Let's begin with a lysine. It sits at the start of a helix, just after a glycine-rich loop, with a run of greasy strands close by. It belongs to our target, an ABC transporter ATP-binding protein from the Terrabacteria group.

Here is the target: MSIIEIKDLCYTYPGAAQPTLRHLNLTVEQGDFLAIVGNNGCGKSTLCKVLNGLIPHFITGTFSGSVKVAGQETRQSDVGSLARKVGYVYQDFENQIVRPTVLDDASYACLNYGMTDYEAQGRQALARCGLQGREEEYVWQLSGGQTHLLALAGAVALGPDILILDEPIAQLDPG

And here is the starting design, a 63-residue minibinder: PSKRISIIMMSDDPSPEVSKYLLEKAKKYGALLDGDPEEAEKGRRKVIVFDPIQEGKEIEELN

Co-folded model of the target and the binder:
Amino acid sequence: MSIIEIKDLCYTYPGAAQPTLRHLNLTVEQGDFLAIVGNNGCGKSTLCKVLNGLIPHFITGTFSGSVKVAGQETRQSDVGSLARKVGYVYQDFENQIVRPTVLDDASYACLNYGMTDYEAQGRQALARCGLQGREEEYVWQLSGGQTHLLALAGAVALGPDILILDEPIAQLDPG
Amino acid sequence: PSKRISIIMMSDDPSPEVSKYLLEKAKKYGALLDGDPEEAEKGRRKVIVFDPIQEGKEIEELN
Repeated sequence: MSIIEIKDLCYTYPGAAQPTLRHLNLTVEQGDFLAIVGNNGCGKSTLCKVLNGLIPHFITGTFSGSVKVAGQETRQSDVGSLARKVGYVYQDFENQIVRPTVLDDASYACLNYGMTDYEAQGRQALARCGLQGREEEYVWQLSGGQTHLLALAGAVALGPDILILDEPIAQLDPG
Repeated sequence: PSKRISIIMMSDDPSPEVSKYLLEKAKKYGALLDGDPEEAEKGRRKVIVFDPIQEGKEIEELN
């Protein structure tokens, strides 16, 4: 079953002279692993904004074609519902950690969505990400690697269908 | 019910070495999050290469 269906997507930012996405076609099946690569500025981050609904709901521009995420046409979906289906870990993942304890941060999205079981969801996400037993620690006590796992736990706590990771790859350089 | 999460890794480096690295990382994240390495092994691997002057292009599995 397809989790992403993009048909002939064209998108131009407000005021831009040229499209950023041109005739994009993409089908992703549930459980697929994707590498999206290309030179800086070619449209990768724009595609991610389309998938989580920021485009066209908050950044209007010129949008044509069809984009479905988890069976829902994104232009016709509620933005909050769509954003819940896509988790995102940014390259500077330390900046998405916003609560003082590990548990508070991992459960924060669930609390904001009004889930009464938000702590249980946070604990489950922490366990899935290898942070079981650290729930009561302060976030500044974590290593860099553990902080990355916390950002991951926060991104998956709502149970998204899609996880996007913008990962630095400098460690791949010969040396 | 358990659903296998779809994982998208991004990089500004279009080299084949980077795309292979990203797909192996995606597999490791899948194994971590699904709690079942065998289910993560079932994930299809795709590379999408964005041309600097045109839209993204899909490349079938690398192997």

Every structure and outcome here comes from computation, and none from experiment.

That lysine is the target's Lys44. The binder's first strand slides between the target strands carrying Leu34 and Leu163, its second strand pairs along the target's Phe33 to Val37, and its first helix lies across the hydrophobic surface nearby. Each mutant is built on the current lead, initially the starting design. Edited residues are always the binder's, and the partners they touch are the target's.

With Met9 to Ile, Ala40 to Val and Glu58 to His, predicted binding holds steady. Ile9, in the first strand, keeps methionine's backbone bonds and its contacts with Leu165 and Glu167, so one hydrophobe seems to stand in for another. Val40 settles against Phe33, and position 58 has no lasting partner either way. We keep the starting design.

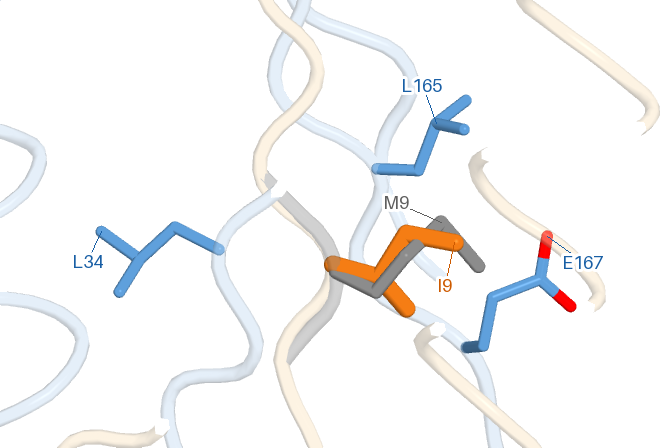
Met9 to Ile near the target's Leu34, Leu165 and Glu167, with the old side chain gray, the new one orange and the target's residues blue. In every panel, a dashed line is a polar contact in that particular model; a bond that most other predictions lack is treated as absent in the text.

What Ile8 to Val, Met10 to Arg and Lys28 to Glu do, basically, is boost predicted binding. Arg10 retains methionine's packing against Lys44 and Cys48, and adds a salt bridge to Asp166 and a backbone bond to Glu167. Those gains plausibly outweigh having Lys44's positive charge so close, though the edits aren't tested separately. Val8 gives up Ile162 but keeps its other hydrophobic neighbours, and position 28 stays off the interface. This becomes the current lead.

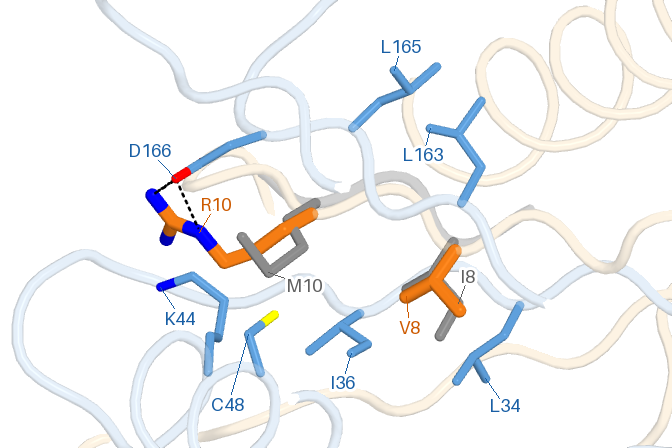
Met10 to Arg and Ile8 to Val, with the target's Leu34, Ile36, Lys44, Cys48 and Asp166.

Binding by the mutant with Lys25 to Ile, Tyr29 to Arg and Phe50 to Trp is predicted to trail the current lead badly. Phe50, in the second strand, nestles among Leu21, Ile36, Cys42, Gly43, Lys44 and Leu47. Tryptophan, perhaps too bulky, moves toward Leu24 and Leu26. On the helix, Arg29 only grazes a leucine patch that tyrosine covered, and position 25 trades Leu172 for Pro168.

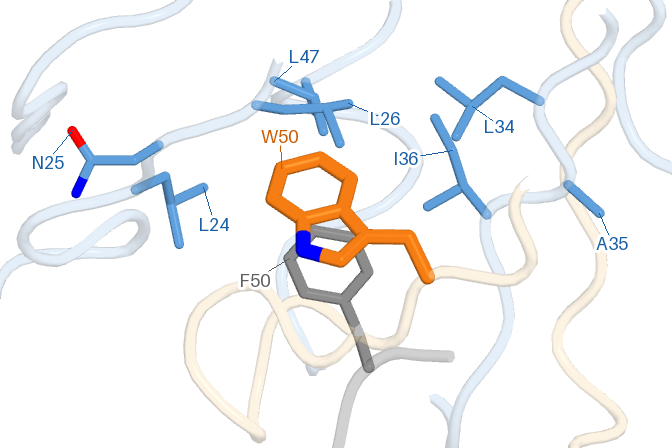
Phe50 to Trp by the target's Leu24, Leu26, Leu34 and Leu47, with the old binder laid onto the new pose.

Next, Ser11 to Ala, Ala26 to Asn and Lys27 to Ala. The computed verdict: an impaired binder. Ala11, ending the first strand, has no hydroxyl to offer Glu167 and also loses the backbone bond to Gly38. Ala27 lets go of Phe33, while Asn26 puts a polar group against that ring. The whole pose shifts, so blame is hard to place.

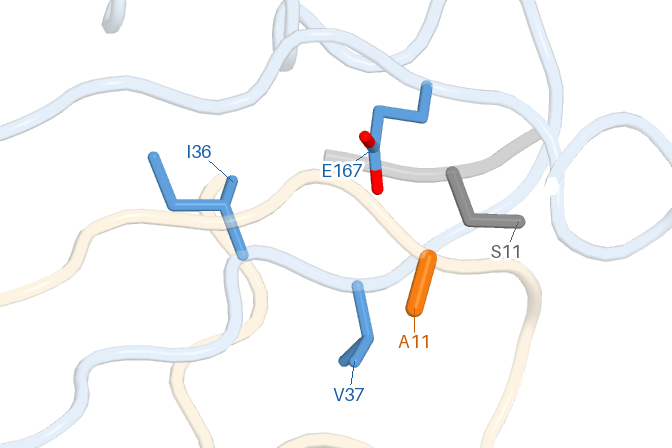
Ser11 to Ala beside the target's Ile36, Val37 and Glu167.

Predicted affinity for Pro14 to Ser, Arg45 to Val and Lys46 to Thr goes down sharply. In the second strand, Thr46 keeps the pairing but drops lysine's hydrogen bond to the Thr27 backbone, presumably for lack of reach. Ser14 leaves proline's spot against the loop at Gly38 and Asn39. New packing, of Val45 on Phe33 and Thr46 on Leu34, apparently can't compensate.

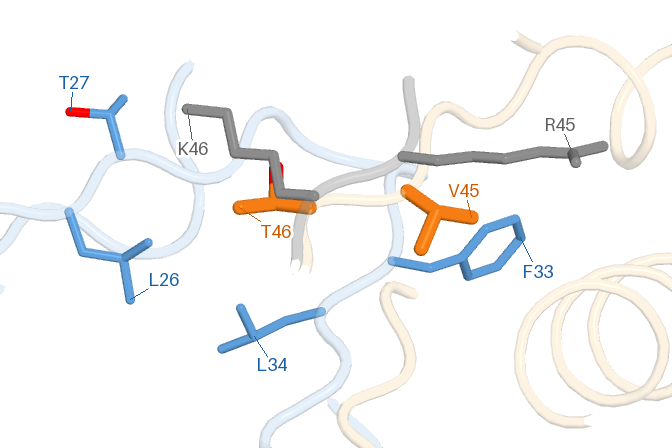
Lys46 to Thr and Arg45 to Val, with the target's Leu26, Thr27, Phe33 and Leu34.

With Arg10 to Asn, Asp12 to Gln and Gly43 to Phe, modelled binding weakens greatly. Arg10 paired with Asp166, and Asp12 with Lys44. The neutral amides forfeit both salt bridges, a likely cost, although Gln12 finds a hydrogen bond to Asn39. The new phenylalanine gets no steady grip, and the binder shifts.

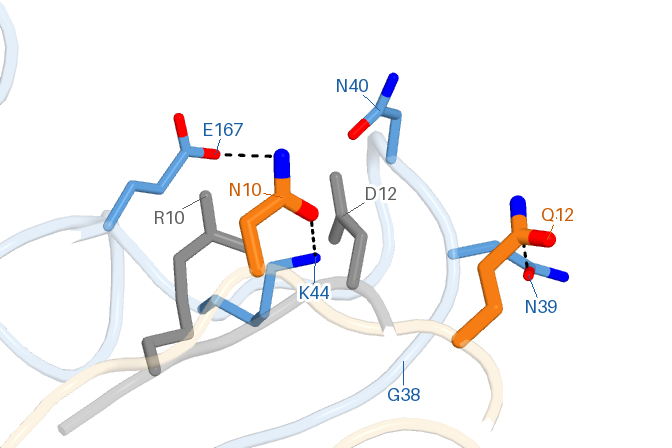
Arg10 to Asn and Asp12 to Gln near the target's Asn39, Lys44 and Glu167, with the old binder laid onto the new pose.

What Val8 to Ala, Leu33 to Val and Glu55 to Ala do is cut predicted binding drastically. No trustworthy pose emerges, so we can reason only from the old contacts. Val8 sat among Leu34, Ile36 and Ile164, the binder's Leu33 touched Val156, and Glu55 lay against Arg22. Shrinking all three may leave too much empty space.

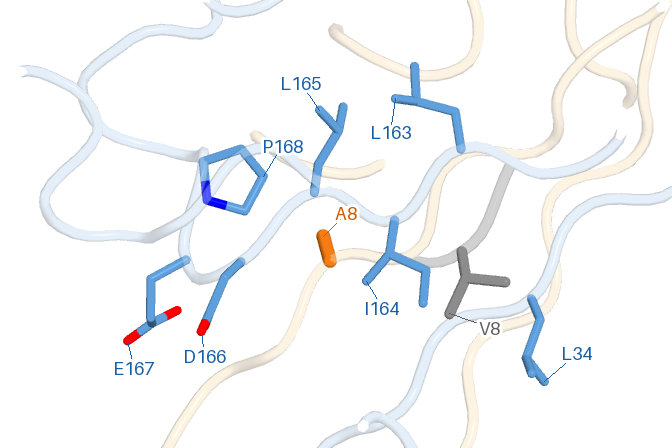
Val8 to Ala near the target's Leu34, Leu163 and Ile164, with the mutant laid onto the earlier design's pose.

Binding by the mutant with Arg10 to Tyr, Phe50 to Glu and Glu58 to Asn is expected to fall far short of the current lead. Tyr10 packs extensively and hydrogen-bonds to Tyr88 and Asp166, but the salt bridge is gone. Glu50 keeps only Cys42 of phenylalanine's packing partners, and a carboxylate probably suits that greasy pocket poorly. Position 58 hardly participates.

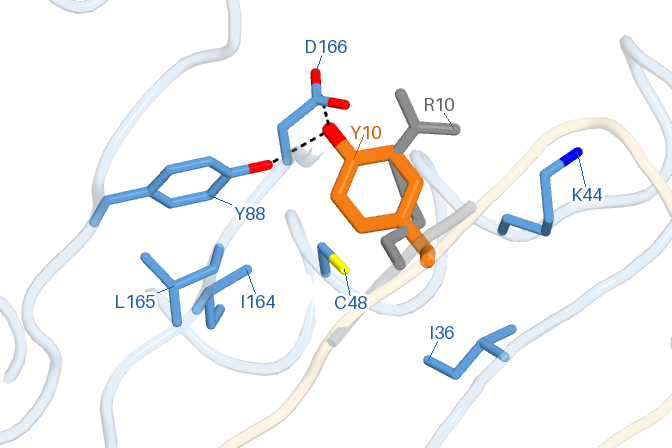
Arg10 to Tyr among the target's Ile36, Lys44, Cys48, Tyr88 and Asp166.

Now Val8 to Arg, Asp12 to Ser and Arg44 to Lys. The computed verdict: a severely impaired binder, with no reliable placement on the target. Arginine would push a long, charged side chain into valine's hydrophobic slot, and Ser12 cannot form a salt bridge to the target's Lys44. The binder's Arg44 lay against Asp32, but what its replacement does is unclear.

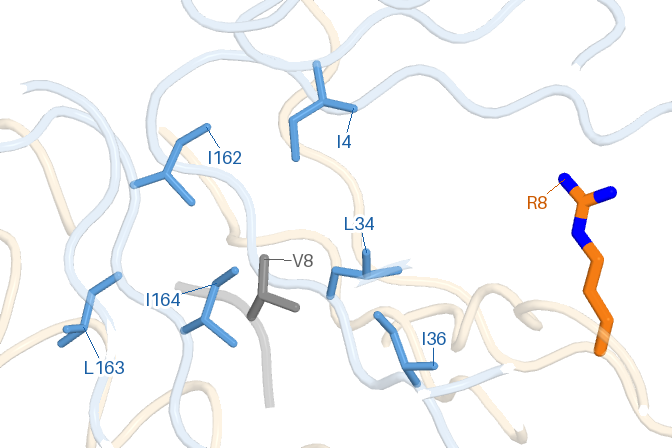
Val8 to Arg near the target's Leu34, Ile36 and Ile164, with the mutant laid onto the earlier design's pose.

Predicted affinity for Arg10 to Asp, Pro14 to Asp and Tyr29 to Leu drops steeply. Asp10 keeps its backbone bonds but sets a negative charge beside Asp166, probably turning attraction into repulsion. Asp14 loses Asn39, and Leu29 holds Leu152 while giving up Leu165 and Leu172.

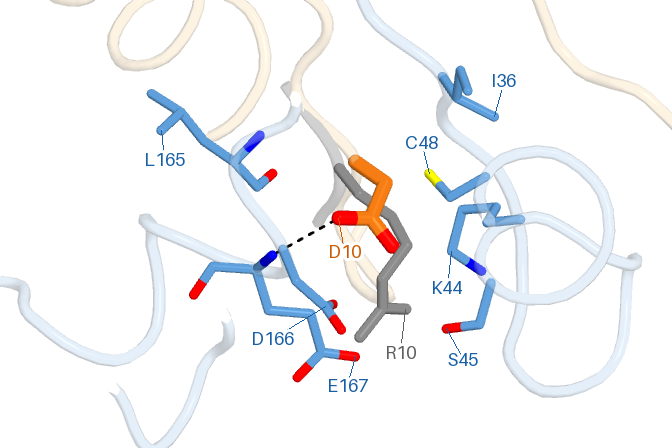
Arg10 to Asp beside the target's Lys44, Cys48, Asp166 and Glu167.

With Ser19 to Ala, Lys25 to Gln and Lys27 to Arg, all on the first helix, predicted binding weakens dramatically. Ala19 loses Val37, Arg27 loosens against Phe33, and Gln25 still touches Leu172. The binder's Arg4 also slips off Gly31. These modest changes don't really explain so large a drop.

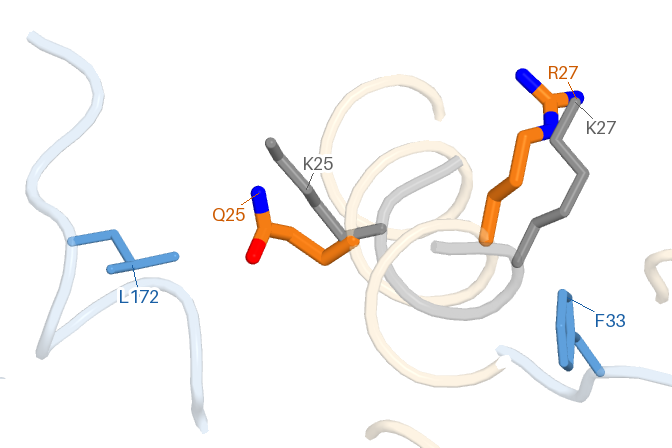
Lys25 to Gln and Lys27 to Arg, with the target's Phe33 and Leu172.

What Ser6 to Pro, Ile7 to Met and Ala40 to Leu do is greatly reduce predicted binding, leaving no dependable pose. Ser6 opens the first strand with backbone bonds to Asp161 and Leu163. Proline has no amide hydrogen to donate, so it may break that pairing. The other edits alter side chains near Phe33 and could contribute.

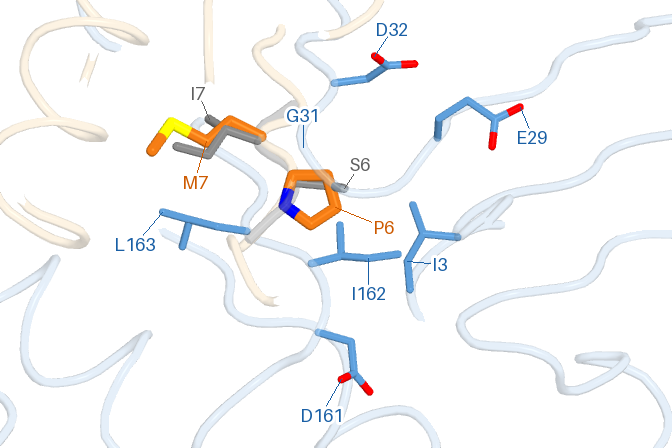
Ser6 to Pro and Ile7 to Met near the target's Gly31, Asp32, Asp161 and Leu163, with the mutant laid onto the earlier design's pose.

Binding by the mutant with Ser6 to Thr, Lys25 to Met and Tyr29 to Phe is predicted to resemble that of the current lead, which stays. Thr6 preserves the strand pairing and the hydrogen bond to Gly31, and adds contact with Ile3. Phe29 still covers Leu152 and Leu165, suggesting that the ring matters more than the hydroxyl. Met25 moves from Leu172 to Pro168.

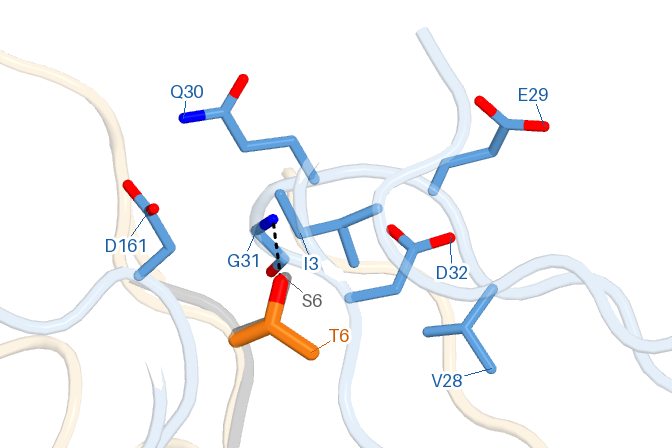
Ser6 to Thr beside the target's Ile3, Glu29, Gly31 and Asp161.

Take Met9 to Leu, Leu32 to Met and Gly43 to Ala. The computed verdict: an improved binder. Leu9 keeps the strand bonds and the contact with Leu165. On the helix, Leu32 only brushed Arg128, whereas flexible Met32 reaches Cys129 and Leu149. In a loop, Ala43 adds a methyl against Phe33. The extra packing is a reasonable explanation, though no edit can claim it alone. All three go forward in the current lead.

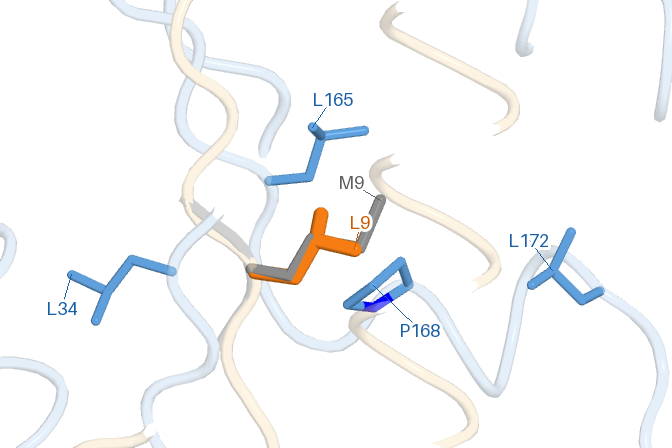
Met9 to Leu, with the target's Leu34, Leu165, Pro168 and Leu172.

Predicted affinity for Arg4 to Ala, Lys27 to Arg and Gly30 to Ser goes far down. Near the binder's N-terminus, Ala4 loses arginine's packing and hydrogen bond at Gly31. Arg27 and Ser30 both touch Phe33, yet the first strand sheds backbone bonds to Asp32 and Gly38. Crowding at that ring may be straining the pairing.

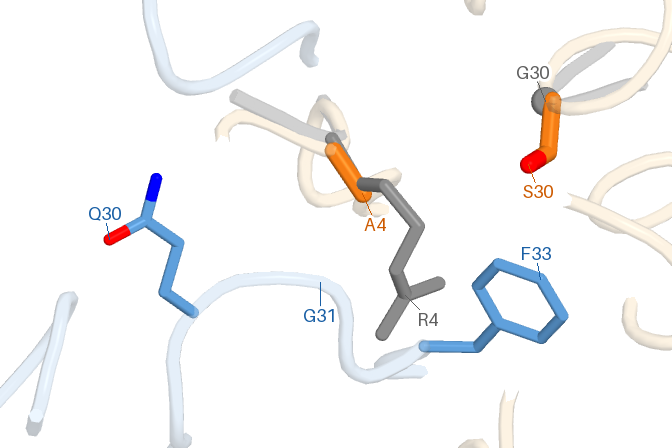
Arg4 to Ala and Gly30 to Ser, with the target's Gln30, Gly31 and Phe33.

With Lys3 to Glu, Arg10 to Phe and Ala40 to Arg, expected binding weakens by a wide margin. Phe10 finds plenty of neighbours, including Ile36, Tyr88 and Ile164, but loses the Asp166 salt bridge and the Glu167 backbone bond. As with tyrosine, packing may be a poor substitute. Glu3 also eases away from Gln30, and Arg40 presses on Phe33.

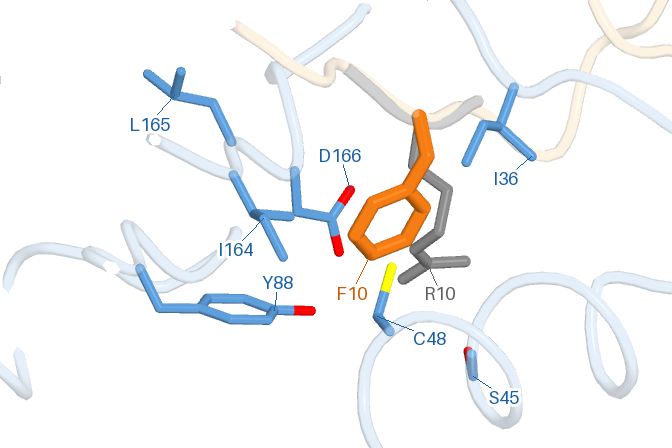
Arg10 to Phe among the target's Ile36, Cys48, Tyr88, Ile164 and Asp166.

What the helix edits Leu22 to Glu, Ala26 to Gln and Leu33 to Phe do is slash predicted binding. Leu22 rested on Ala35 and Pro168, a nonpolar surface that charged glutamate largely abandons. Gln26 brings a larger, polar group against the target's Phe33. The binder's new phenylalanine gains Cys129, Leu152 and Leu163, seemingly too little to offset the rest.

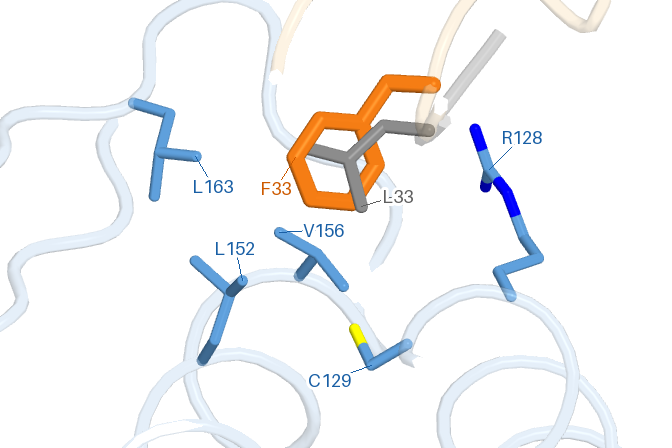
Leu33 to Phe, with the target's Arg128, Cys129, Leu152, Val156 and Leu163.

Binding by the mutant with Val8 to Thr, Arg45 to Lys and Phe50 to Tyr is predicted to trail the current lead. Thr8 keeps valine's contacts but places a hydroxyl among hydrophobes, and Lys45 comes to rest on Phe33. Tyr50 loses Ile36, Cys42, Lys44 and Leu47, hinting that this pocket has no place for a hydroxyl.

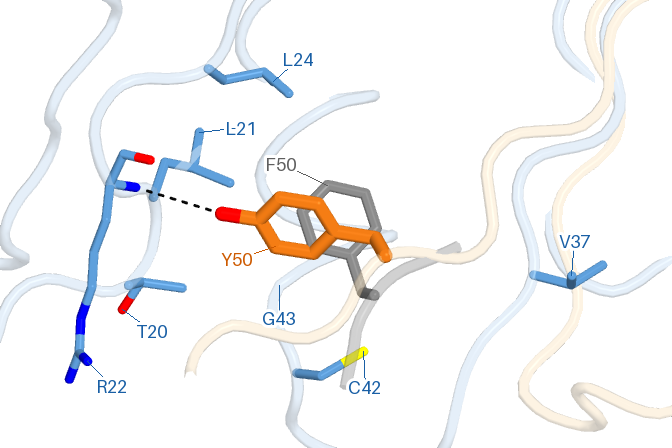
Phe50 to Tyr near the target's Leu21, Val37, Cys42 and Gly43.

So the best design overall, predicted to bind better than the start, carries Ile8 to Val, Met9 to Leu, Met10 to Arg, Lys28 to Glu, Leu32 to Met and Gly43 to Ala.

Here is its sequence: PSKRISIVLRSDDPSPEVSKYLLEKAKEYGAMLDGDPEEAEKARRKVIVFDPIQEGKEIEELN

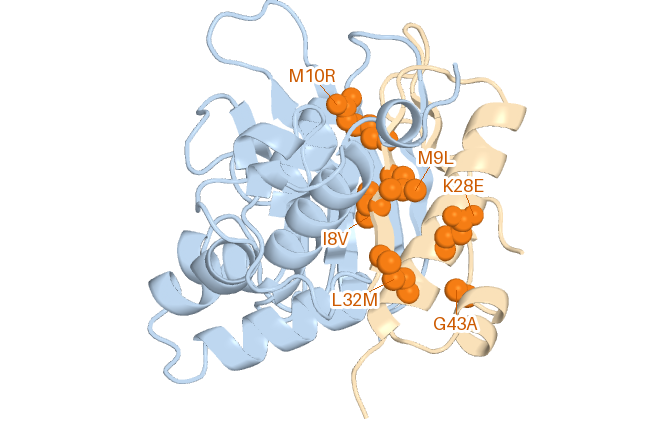
The whole final complex, with the target pale blue, the binder pale orange and the side chains that differ from the start as orange spheres.

What does this target want? Since the edits come in groups, each preference is an inference. The predictions favor intact strand pairing, through binder positions 6 to 11 and 46 to 50. Within those strands they favor serine or threonine at 6, valine or isoleucine at 8, an aliphatic side chain at 9, lysine at 46 and phenylalanine at 50. Around the lysine we began with, they favor complementary charges: the binder's Arg10 for the target's Asp166, and its Asp12 for the target's Lys44.

On the helix, they favor leucine at 22, an aromatic ring at 29 and methionine at 32, with small residues at 26, 30 and loop position 43 facing the target's Phe33. They disfavor proline in the first strand, giving up those salt bridges, shrinking position 8, enlarging position 50, and putting polar or charged groups at 8, 22 or 50.